# Fitting a nanobody to a cysteine methyltransferase

The surface this nanobody covers is a patch of helix and loop on a cysteine methyltransferase from an Acidobacteriota bacterium, where aromatic side chains sit among charged ones. Every structure here is a prediction, and every binding outcome is computed from those structures, not measured.

Target: MDSAIIRNEIYRIVRKIPRGSVLSYGDIGRIVGTGPRQVAAAMRACPAGLPWHRVVGAGGTIRTPGEYAWIQRERLIAEGIRFRGRGFSYDLYRWKTGKYPH

Starting nanobody: QVQLVESGGGLVQAGGSLRLSCVVSGSDFSSNAFGWYRQAPGKQRELVAAITVEGSTKYVDSVKGRFTISKDNAKKTVYLQMNSLKPEDTADYFCNLLDPGRGGGKVWGQGTQVTVSS

Co-folded model of the target and the binder:
């Protein structure tokens, strides 16, 4: 599958994640037919306005580097996600209706 | 392309105050988080204050209670109110976007120099 097509599919999925829900890089990869590294690369280049903060590491972790980690955490808290230490329960907040084949 | 113009720096006595401004153009201002950074001579540039799209703020411990970040969406301007200034606050101050989707290569403004004399 063309990398530009995969990138656009990633952004389409991410744009649909509702407030208070998340998807992991791995789960997005499974939906679009790619790996978590390619999802991470697409997220580094994502368009303005995309809810990038709703994309998280496996098990409900913040993988975003440096200064962006705090921003992601604060935005997820503002959406009602409850953290325990550095992470949260992924299964509790995972978007159940966002796993559509394409 | 994004342009950032910092202003409001200068020479001030310890205990004094300054208000920095950062006018941002070439981006969707209201959709971005912003930060103020500083760089002292011989040191790495460091984030000292940040504000999210939703208005949440964060400060490094050394400036908490003394510095306040704010923004004005209509003027596309980010502010840093600096009170109770110390000689240790002497640095070049820079603003920038905190948007990881655009974080591949930051474009920096000229900065504004703050010098705090004892």
């Amino acid at each position: 599958m063309d990398s530009a097509i995969i990138r656009n599919e990633i952004y389409r999925i991410v744009r649909k994640i509702p407030r208070g829900s998340v998807l992991s890089y791995g789960d997005i990869g499974r939906i679009v037919g790619t790996g978590p590294r390619q999802v991470a690369a697409a997220m580094r280049a994502c368009p303005a306005g995309l809810p990038w903060h709703r994309v998280v590491g496996a098990g409900g972790t913040i993988r975003t580097p440096g200064e962006y980690a705090w921003i992601q955490r604060e935005r997820l808290i503002a959406e009602g996600i409850r953290f325990r230490g550095r992470g949260f329960s992924y299964d509790l907040y995972r978007w159940k209706t966002g796993k559509y084949p394409h | 392309q994004v342009q950032l113009v910092e202003s409001g720096g200068g020479l001030v006595q310890a205990g004094g105050s300054l208000r920095l401004s950062c006018v941002v153009s070439g981006s969707d201002f209201s959709s971005n988080a912003f930060g103020w950074y500083r760089q002292a001579p011989g040191k790495q540039r460091e984030l000292v204050a940040a504000i999210t799209v939703e208005g949440s703020t964060k400060y490094v411990d050394s400036v908490k209670g003394r510095f306040t970040i704010s923004k004005d969406n209509a003027k596309k301007t980010v502010y840093l109110q600096m009170n109770s200034l110390k000689p240790e606050d002497t640095a070049d101050y820079f603003c920038n976007l905190l948007d990881p989707g655009r974080g591949g290569g930051k474009v920096w403004g000229q900065g504004t120099q703050v010098t705090v004399s004892s």

Numbering runs sequentially along each chain, without an antibody scheme. Replaced residues always belong to the binder, and the residues they touch belong to the target. Initially, the binder's CDR2 loop lies against the target's Trp70 and Arg75, CDR3 against Trp52, Glu67, Tyr68 and Ile71, and the framework against Glu67. Each candidate modifies the working design, the best so far.

## Candidate 1

Phenylalanine goes in place of Lys58, which rests on Trp70, and alanine in place of Lys106, which hydrogen-bonds to Tyr68. If both are engineered into this binder, the target is predicted to find it a looser partner. No reliable pose emerges; alanine cannot make that hydrogen bond, but either replacement could be responsible.

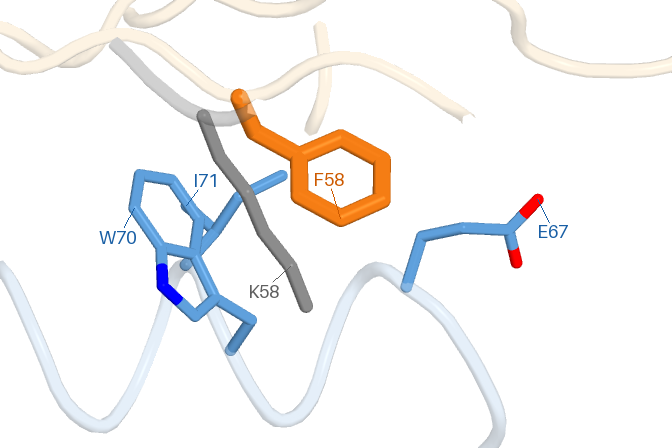
Phenylalanine (orange) in place of Lys58 (gray), with the target's Glu67, Trp70 and Ile71 (blue). Here and below, any dashes link polar atoms that lie close in one sampled model; only those that persist from model to model count as bonds in the text.

## Candidate 2

This candidate has arginine in place of Thr52, proline in place of Glu54 and methionine in place of Gly101. The originals meet Trp70, Arg75 and, faintly, Met43 through Cys46, respectively. The variant shows poorer predicted binding. Its placement is uncertain, though trading an acid for a base near the target's Arg75 may be unfavorable.

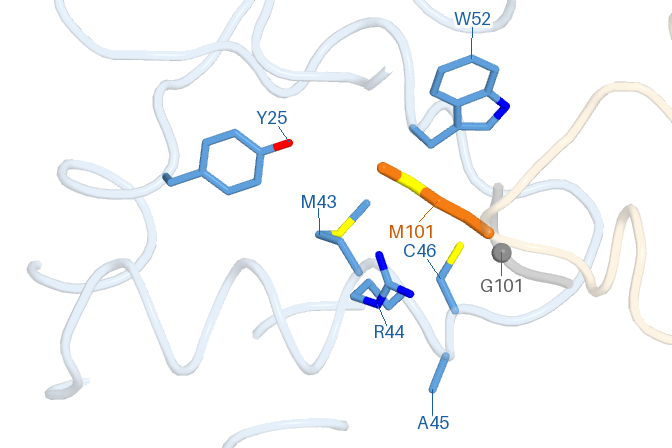
Methionine in place of Gly101, near target Met43 through Cys46.

## Candidate 3

Alanine comes in place of Ser56, which grazes Trp70 and Glu74; arginine in place of Asp99, which grazes Ala48, Trp52 and Tyr68; and tryptophan in place of Pro100, which contacts Trp52 and Tyr68. Put simply, the trio is expected to make this binder stick much more tightly, and it becomes the working design.

The new tryptophan lies against Arg44, Trp52, Thr64, Pro65 and Tyr68 and hydrogen-bonds to Met43's backbone, while the arginine rests on Ala48. A broad ring with a hydrogen-bond donor plausibly suits this recess, although the three replacements share the credit.

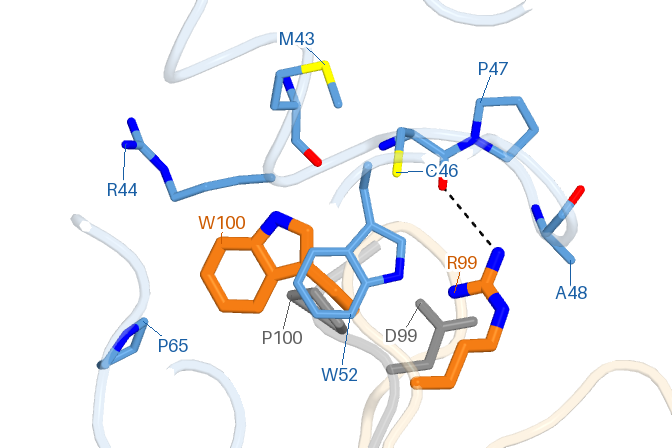
Tryptophan in place of Pro100 and arginine in place of Asp99, with target Met43, Arg44, Ala48 and Trp52.

## Candidate 4

Here we have glutamate in place of Leu98, which contacts Glu67 and Ile71; proline in place of the recessed Trp100; and alanine in place of Gly104, which skims Tyr68. For target binding, these presumably make the binder far inferior to the working design. No dependable pose remains. Removing the ring and putting an acid beside Glu67 are both likely costs.

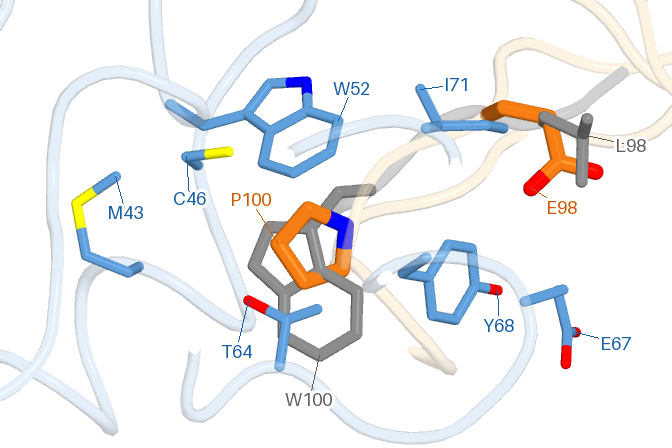
Proline in place of Trp100 and glutamate in place of Leu98, near target Trp52, Glu67 and Ile71.

## Candidate 5

Methionine goes in place of Lys58, on Trp70, and isoleucine in place of Leu98, on Glu67 and Ile71. With these built in, the target should find the binder a tighter partner, by prediction, so both join the working design.

Methionine stays on Trp70, and isoleucine adds Tyr68 to its contacts, although the binder's Lys106 loses its hydrogen bond there. Better nonpolar packing around the target's rings may explain the gain.

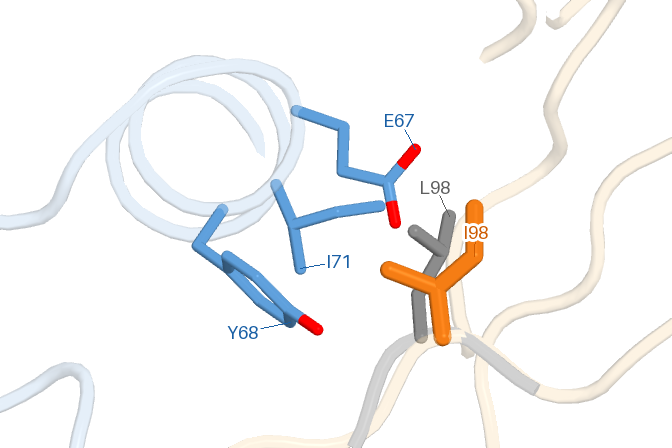
Isoleucine in place of Leu98, with target Glu67, Tyr68 and Ile71.

## Candidate 6

Leucine stands in place of Ile51, which hardly reaches Trp70, and tryptophan in place of Glu54, which now salt-bridges Arg75, touches Ala78 and sits near the like-charged Glu79. This variant shows much poorer computed binding. It has no trustworthy pose, and the missing salt bridge is a reasonable suspect.

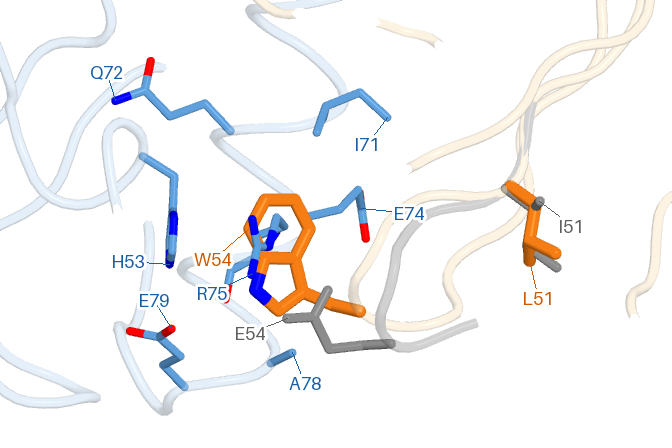
Tryptophan in place of Glu54 and leucine in place of Ile51, overlaid on the earlier pose near target Arg75 and Glu79.

## Candidate 7

Glycine goes in place of Ala33, on Ile71, and proline in place of Ile98, on Glu67, Tyr68 and Ile71. Put simply, the pair is predicted to make the binder stick far less tightly. The pose is unresolved, but both replacements shrink side chains touching Ile71 and may disturb the backbone.

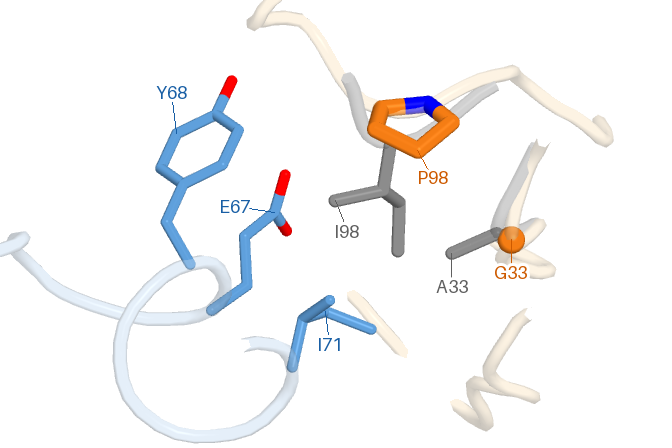
Proline in place of Ile98 and glycine in place of Ala33, overlaid on the earlier pose near target Ile71.

## Candidate 8

Valine comes in place of Thr57, which brushes Trp70, and lysine in place of Arg99, now only brushing Tyr68. The expected binding is about on par with the working design, which stays unchanged. Valine makes no lasting contact and lysine still skims Tyr68, suggesting that conservative changes at the rim matter little.

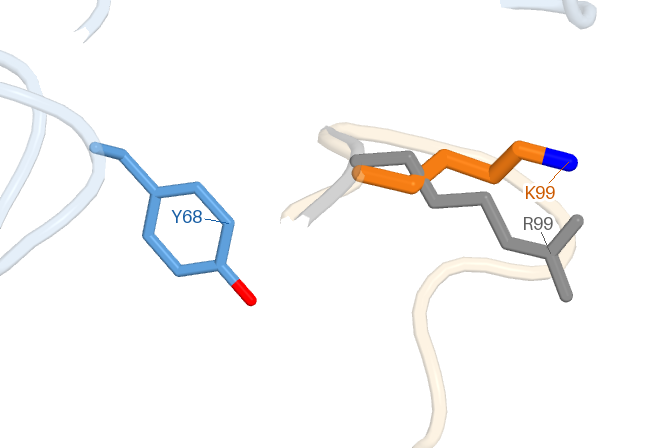
Lysine in place of Arg99, beside target Tyr68.

## Candidate 9

This candidate carries tyrosine in place of Glu54, the partner of Arg75; leucine in place of Ile98, on Glu67, Tyr68 and Ile71; and serine in place of Gly101, close to Met43 through Cys46. Given these, the target is predicted to find it a much looser partner. No convincing pose appears. Leucine was compatible with docking earlier, so suspicion leans toward the other replacements.

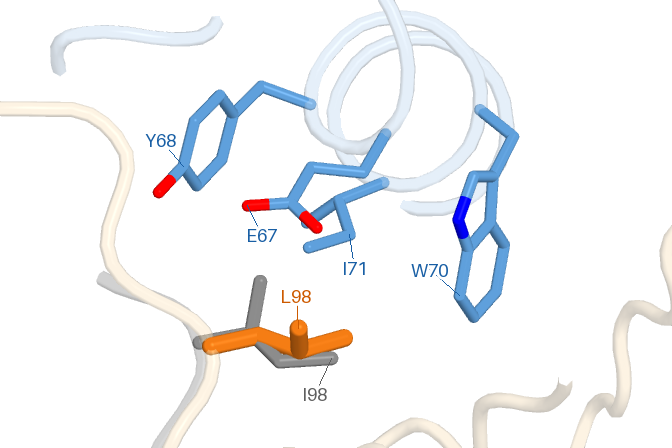
Leucine in place of Ile98, with target Glu67, Tyr68 and Ile71.

## Candidate 10

Tryptophan goes in place of Ala33, on Ile71; methionine in place of Arg99, near Tyr68; and tyrosine in place of Trp100, in the recess by Trp52. The variant shows far poorer modelled binding.

Tyrosine misses Pro65 and the Met43 hydrogen bond, while methionine's backbone bonds to Tyr68. The new tryptophan reaches Ile71 and Arg75, but CDR2 loses contacts with Trp70 and Arg75, perhaps displaced by that bulk.

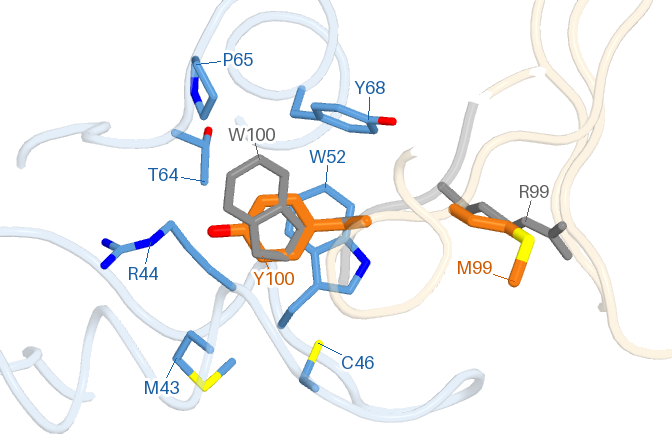
Tyrosine in place of Trp100 and methionine in place of Arg99, with target Met43, Trp52, Pro65 and Tyr68.

## Candidate 11

Methionine is in place of Thr57, near Trp70; lysine in place of Ile98, on Glu67, Tyr68 and Ile71; and phenylalanine in place of Arg102, which hydrogen-bonds to the Ala45 and Cys46 backbone and leans on Pro47. Simply put, the binder is predicted to stick much less tightly. There is no credible pose to inspect, but burying a charge at 98 and losing arginine's hydrogen bonding could both hurt.

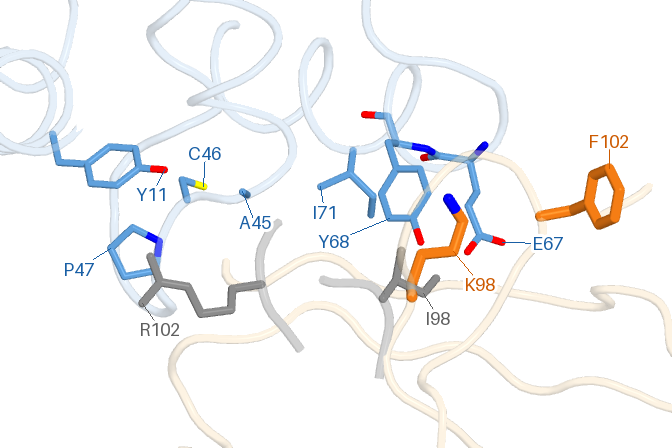
Phenylalanine in place of Arg102 and lysine in place of Ile98, overlaid on the earlier pose near target Ala45 and Ile71.

## Candidate 12

Proline goes in place of both Trp100 and Arg102, which hold the recess and the Ala45–Pro47 stretch. In binding terms, this presumably leaves the binder far inferior to the working design. The first proline touches only Cys46 and Trp52, and the second just skims Arg44. Proline donates no hydrogen bonds, which probably contributes.

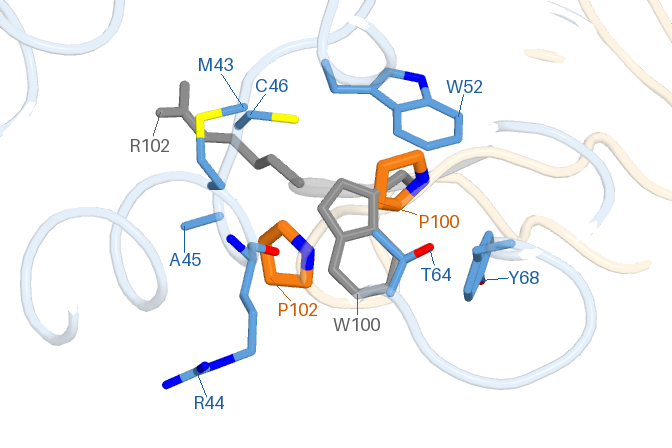
Prolines in place of Trp100 and Arg102, with target Arg44, Cys46 and Trp52.

## Candidate 13

Phenylalanine comes in place of Val53, on Arg75, and aspartate in place of Gly104, which grazes Tyr68. If both are introduced, the target is expected to find the binder a looser partner. Aspartate finds no stable contact. Phenylalanine still meets Arg75, but the binder's Glu54 loses its salt bridge, possibly crowded out by the ring.

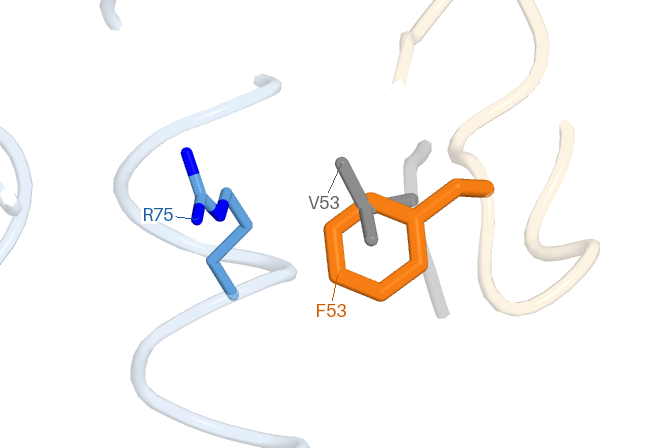
Phenylalanine in place of Val53, beside target Arg75.

## Candidate 14

Aspartate stands in place of Glu54, paired with Arg75; serine in place of Ala56, now on Glu74; and phenylalanine in place of Arg102, along Ala45 through Pro47. This variant shows much poorer predicted binding.

Aspartate loses Arg75 yet stays near Glu79, so charge without reach seems insufficient. Serine only brushes Glu74 and Ala78, and phenylalanine keeps just the backbone bond to Cys46.

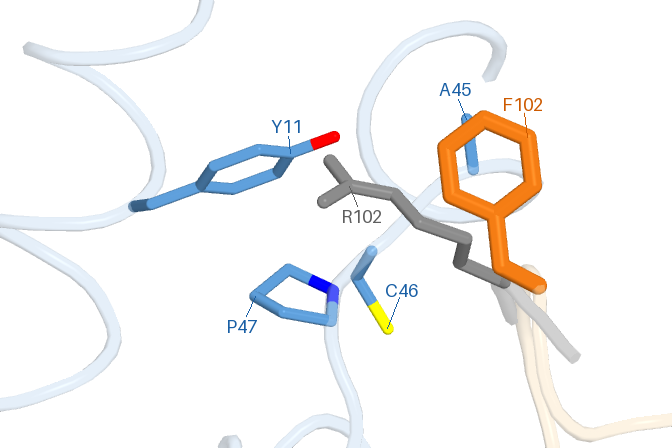
Phenylalanine in place of Arg102, with target Ala45, Cys46 and Pro47.

## Candidate 15

Serine goes in place of Ala33, on Ile71; methionine in place of Thr57, near Trp70; and aspartate in place of Gly103, which has no regular partner. Put simply, these are predicted to make the binder stick more tightly, and all enter the working design.

Serine keeps Ile71, methionine has no consistent contact, aspartate grazes Ala48, and the binder's Thr52 gains Arg75. These small shifts do not clearly explain the improvement.

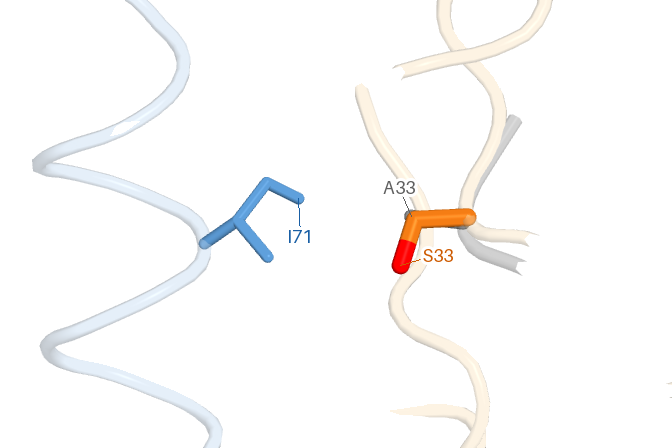
Serine in place of Ala33, beside target Ile71.

## Candidate 16

Here aspartate is in place of Ser33, on Ile71; asparagine in place of Met58, on Trp70 and Glu74; and serine in place of Arg99, near Tyr68. For binding, the result is presumably far inferior to the working design.

Aspartate salt-bridges Arg75 and asparagine hydrogen-bonds to Glu74, while serine skims Trp52 and Tyr68. However, the binder's Glu54 leaves Arg75 and its Trp100 loses the Met43 bond. The new polar contacts apparently cannot repay those losses.

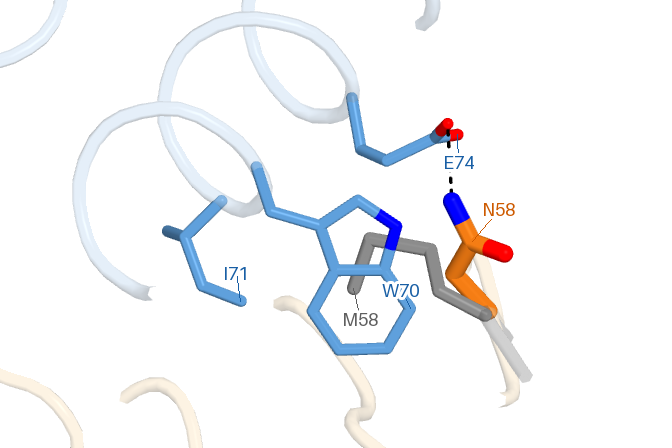
Asparagine in place of Met58, with target Trp70, Ile71 and Glu74.

## Candidate 17

Leucine goes in place of Met58, on Trp70 and Glu74; aspartate in place of Gly101, near Met43 through Cys46; and threonine in place of Arg102, along Ala45 through Pro47. With these installed, the target is predicted to find the binder a far looser partner.

The pose shifts. Leucine adds Ile71 and Arg75, but aspartate merely grazes Arg44 and threonine loses contact, so CDR3's weakened hold may outweigh that gain.

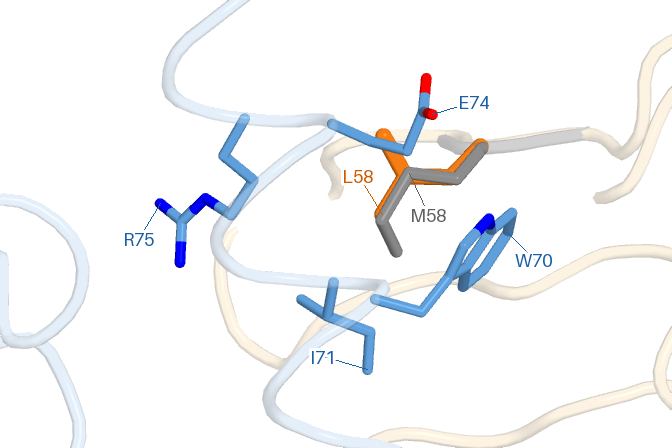
Leucine in place of Met58 near target Trp70 and Arg75, with the old binder overlaid on the new pose.

## Candidate 18

Leucine comes in place of Ile98, on Glu67, Tyr68 and Ile71; glycine in place of Arg102, along Ala45 through Pro47; and serine in place of Asp103, which brushes Ala48. The variant shows poorer computed binding.

Leucine drops Tyr68, serine has no steady partner, and the binder's Trp100 loses its Met43 bond. Glycine retains only the Cys46 backbone bond, suggesting that arginine's side chain adds useful grip.

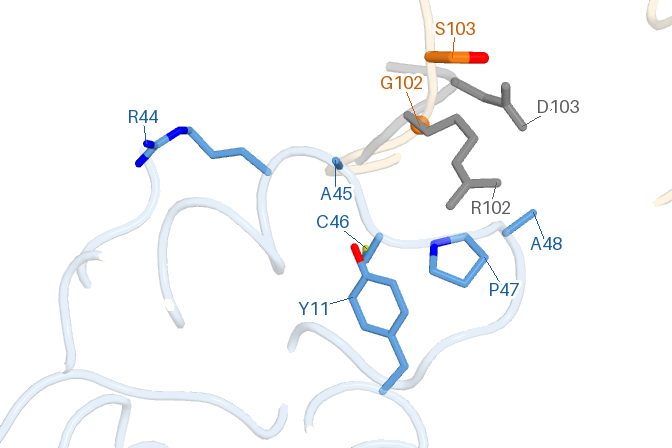
Glycine in place of Arg102 and serine in place of Asp103, with target Ala45 through Ala48.

## Candidate 19

Valine goes in place of Ile98, on Glu67, Tyr68 and Ile71, and alanine in place of both Gly101 and Gly104, which graze Met43 through Cys46 and Tyr68, respectively. Put simply, the binder is expected to stick far less tightly.

Valine misses Glu67, and the alanines contribute little contact. The binder's Arg99 gains a bond to Cys46, but its Trp100 and Arg102 lose theirs to Met43 and Cys46. The loop may need glycine's flexibility to settle properly.

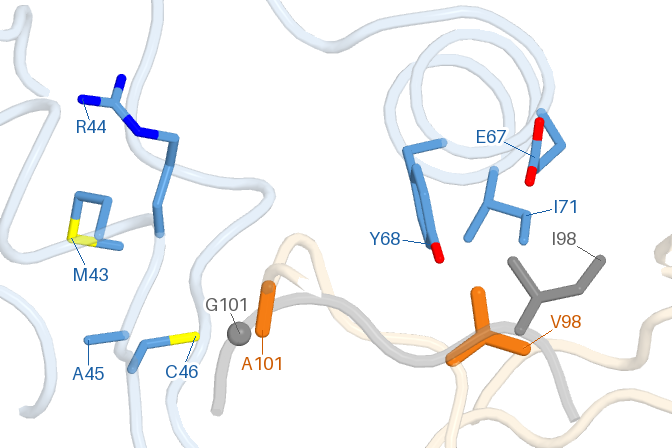
Valine in place of Ile98 and alanine in place of Gly101, near target Arg44, Glu67 and Tyr68.

## The overall best

Candidate 15, which also carries the replacements from candidates 3 and 5, has a confidently modelled interface and far better predicted binding than the start.

Final nanobody: QVQLVESGGGLVQAGGSLRLSCVVSGSDFSSNSFGWYRQAPGKQRELVAAITVEGAMMYVDSVKGRFTISKDNAKKTVYLQMNSLKPEDTADYFCNLIRWGRDGGKVWGQGTQVTVSS

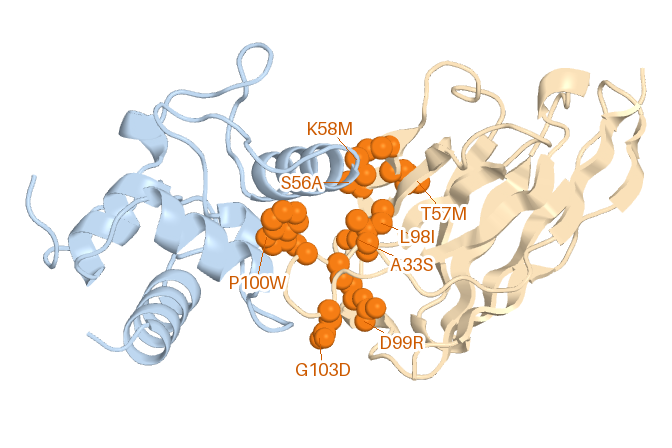
The final complex, with the target pale blue, the binder pale orange and changed side chains as orange spheres.

## What this target wants

Replacements came in groups, so individual preferences are inferences. In the binder's CDR3, the predictions favor tryptophan at 100 to fill the recess and bond to Met43, arginine at 102 along Ala45 through Pro47, and isoleucine at 98 across Glu67, Tyr68 and Ile71.

They also favor glutamate at 54, long enough to reach Arg75, methionine at 58 over Trp70 and Glu74, and a small residue at 33 against Ile71. The binder's Tyr37 and Lys106 supply polar partners for Glu67, while its Leu47, Ala50 and Val60 cover Trp70.

The predictions discourage charge at 98, proline at the CDR3 anchors, bulky rings at 33, 53 or 54, and replacing the glycines at 101 and 104. Above all, they favor keeping these anchors seated over gaining new contacts at their expense.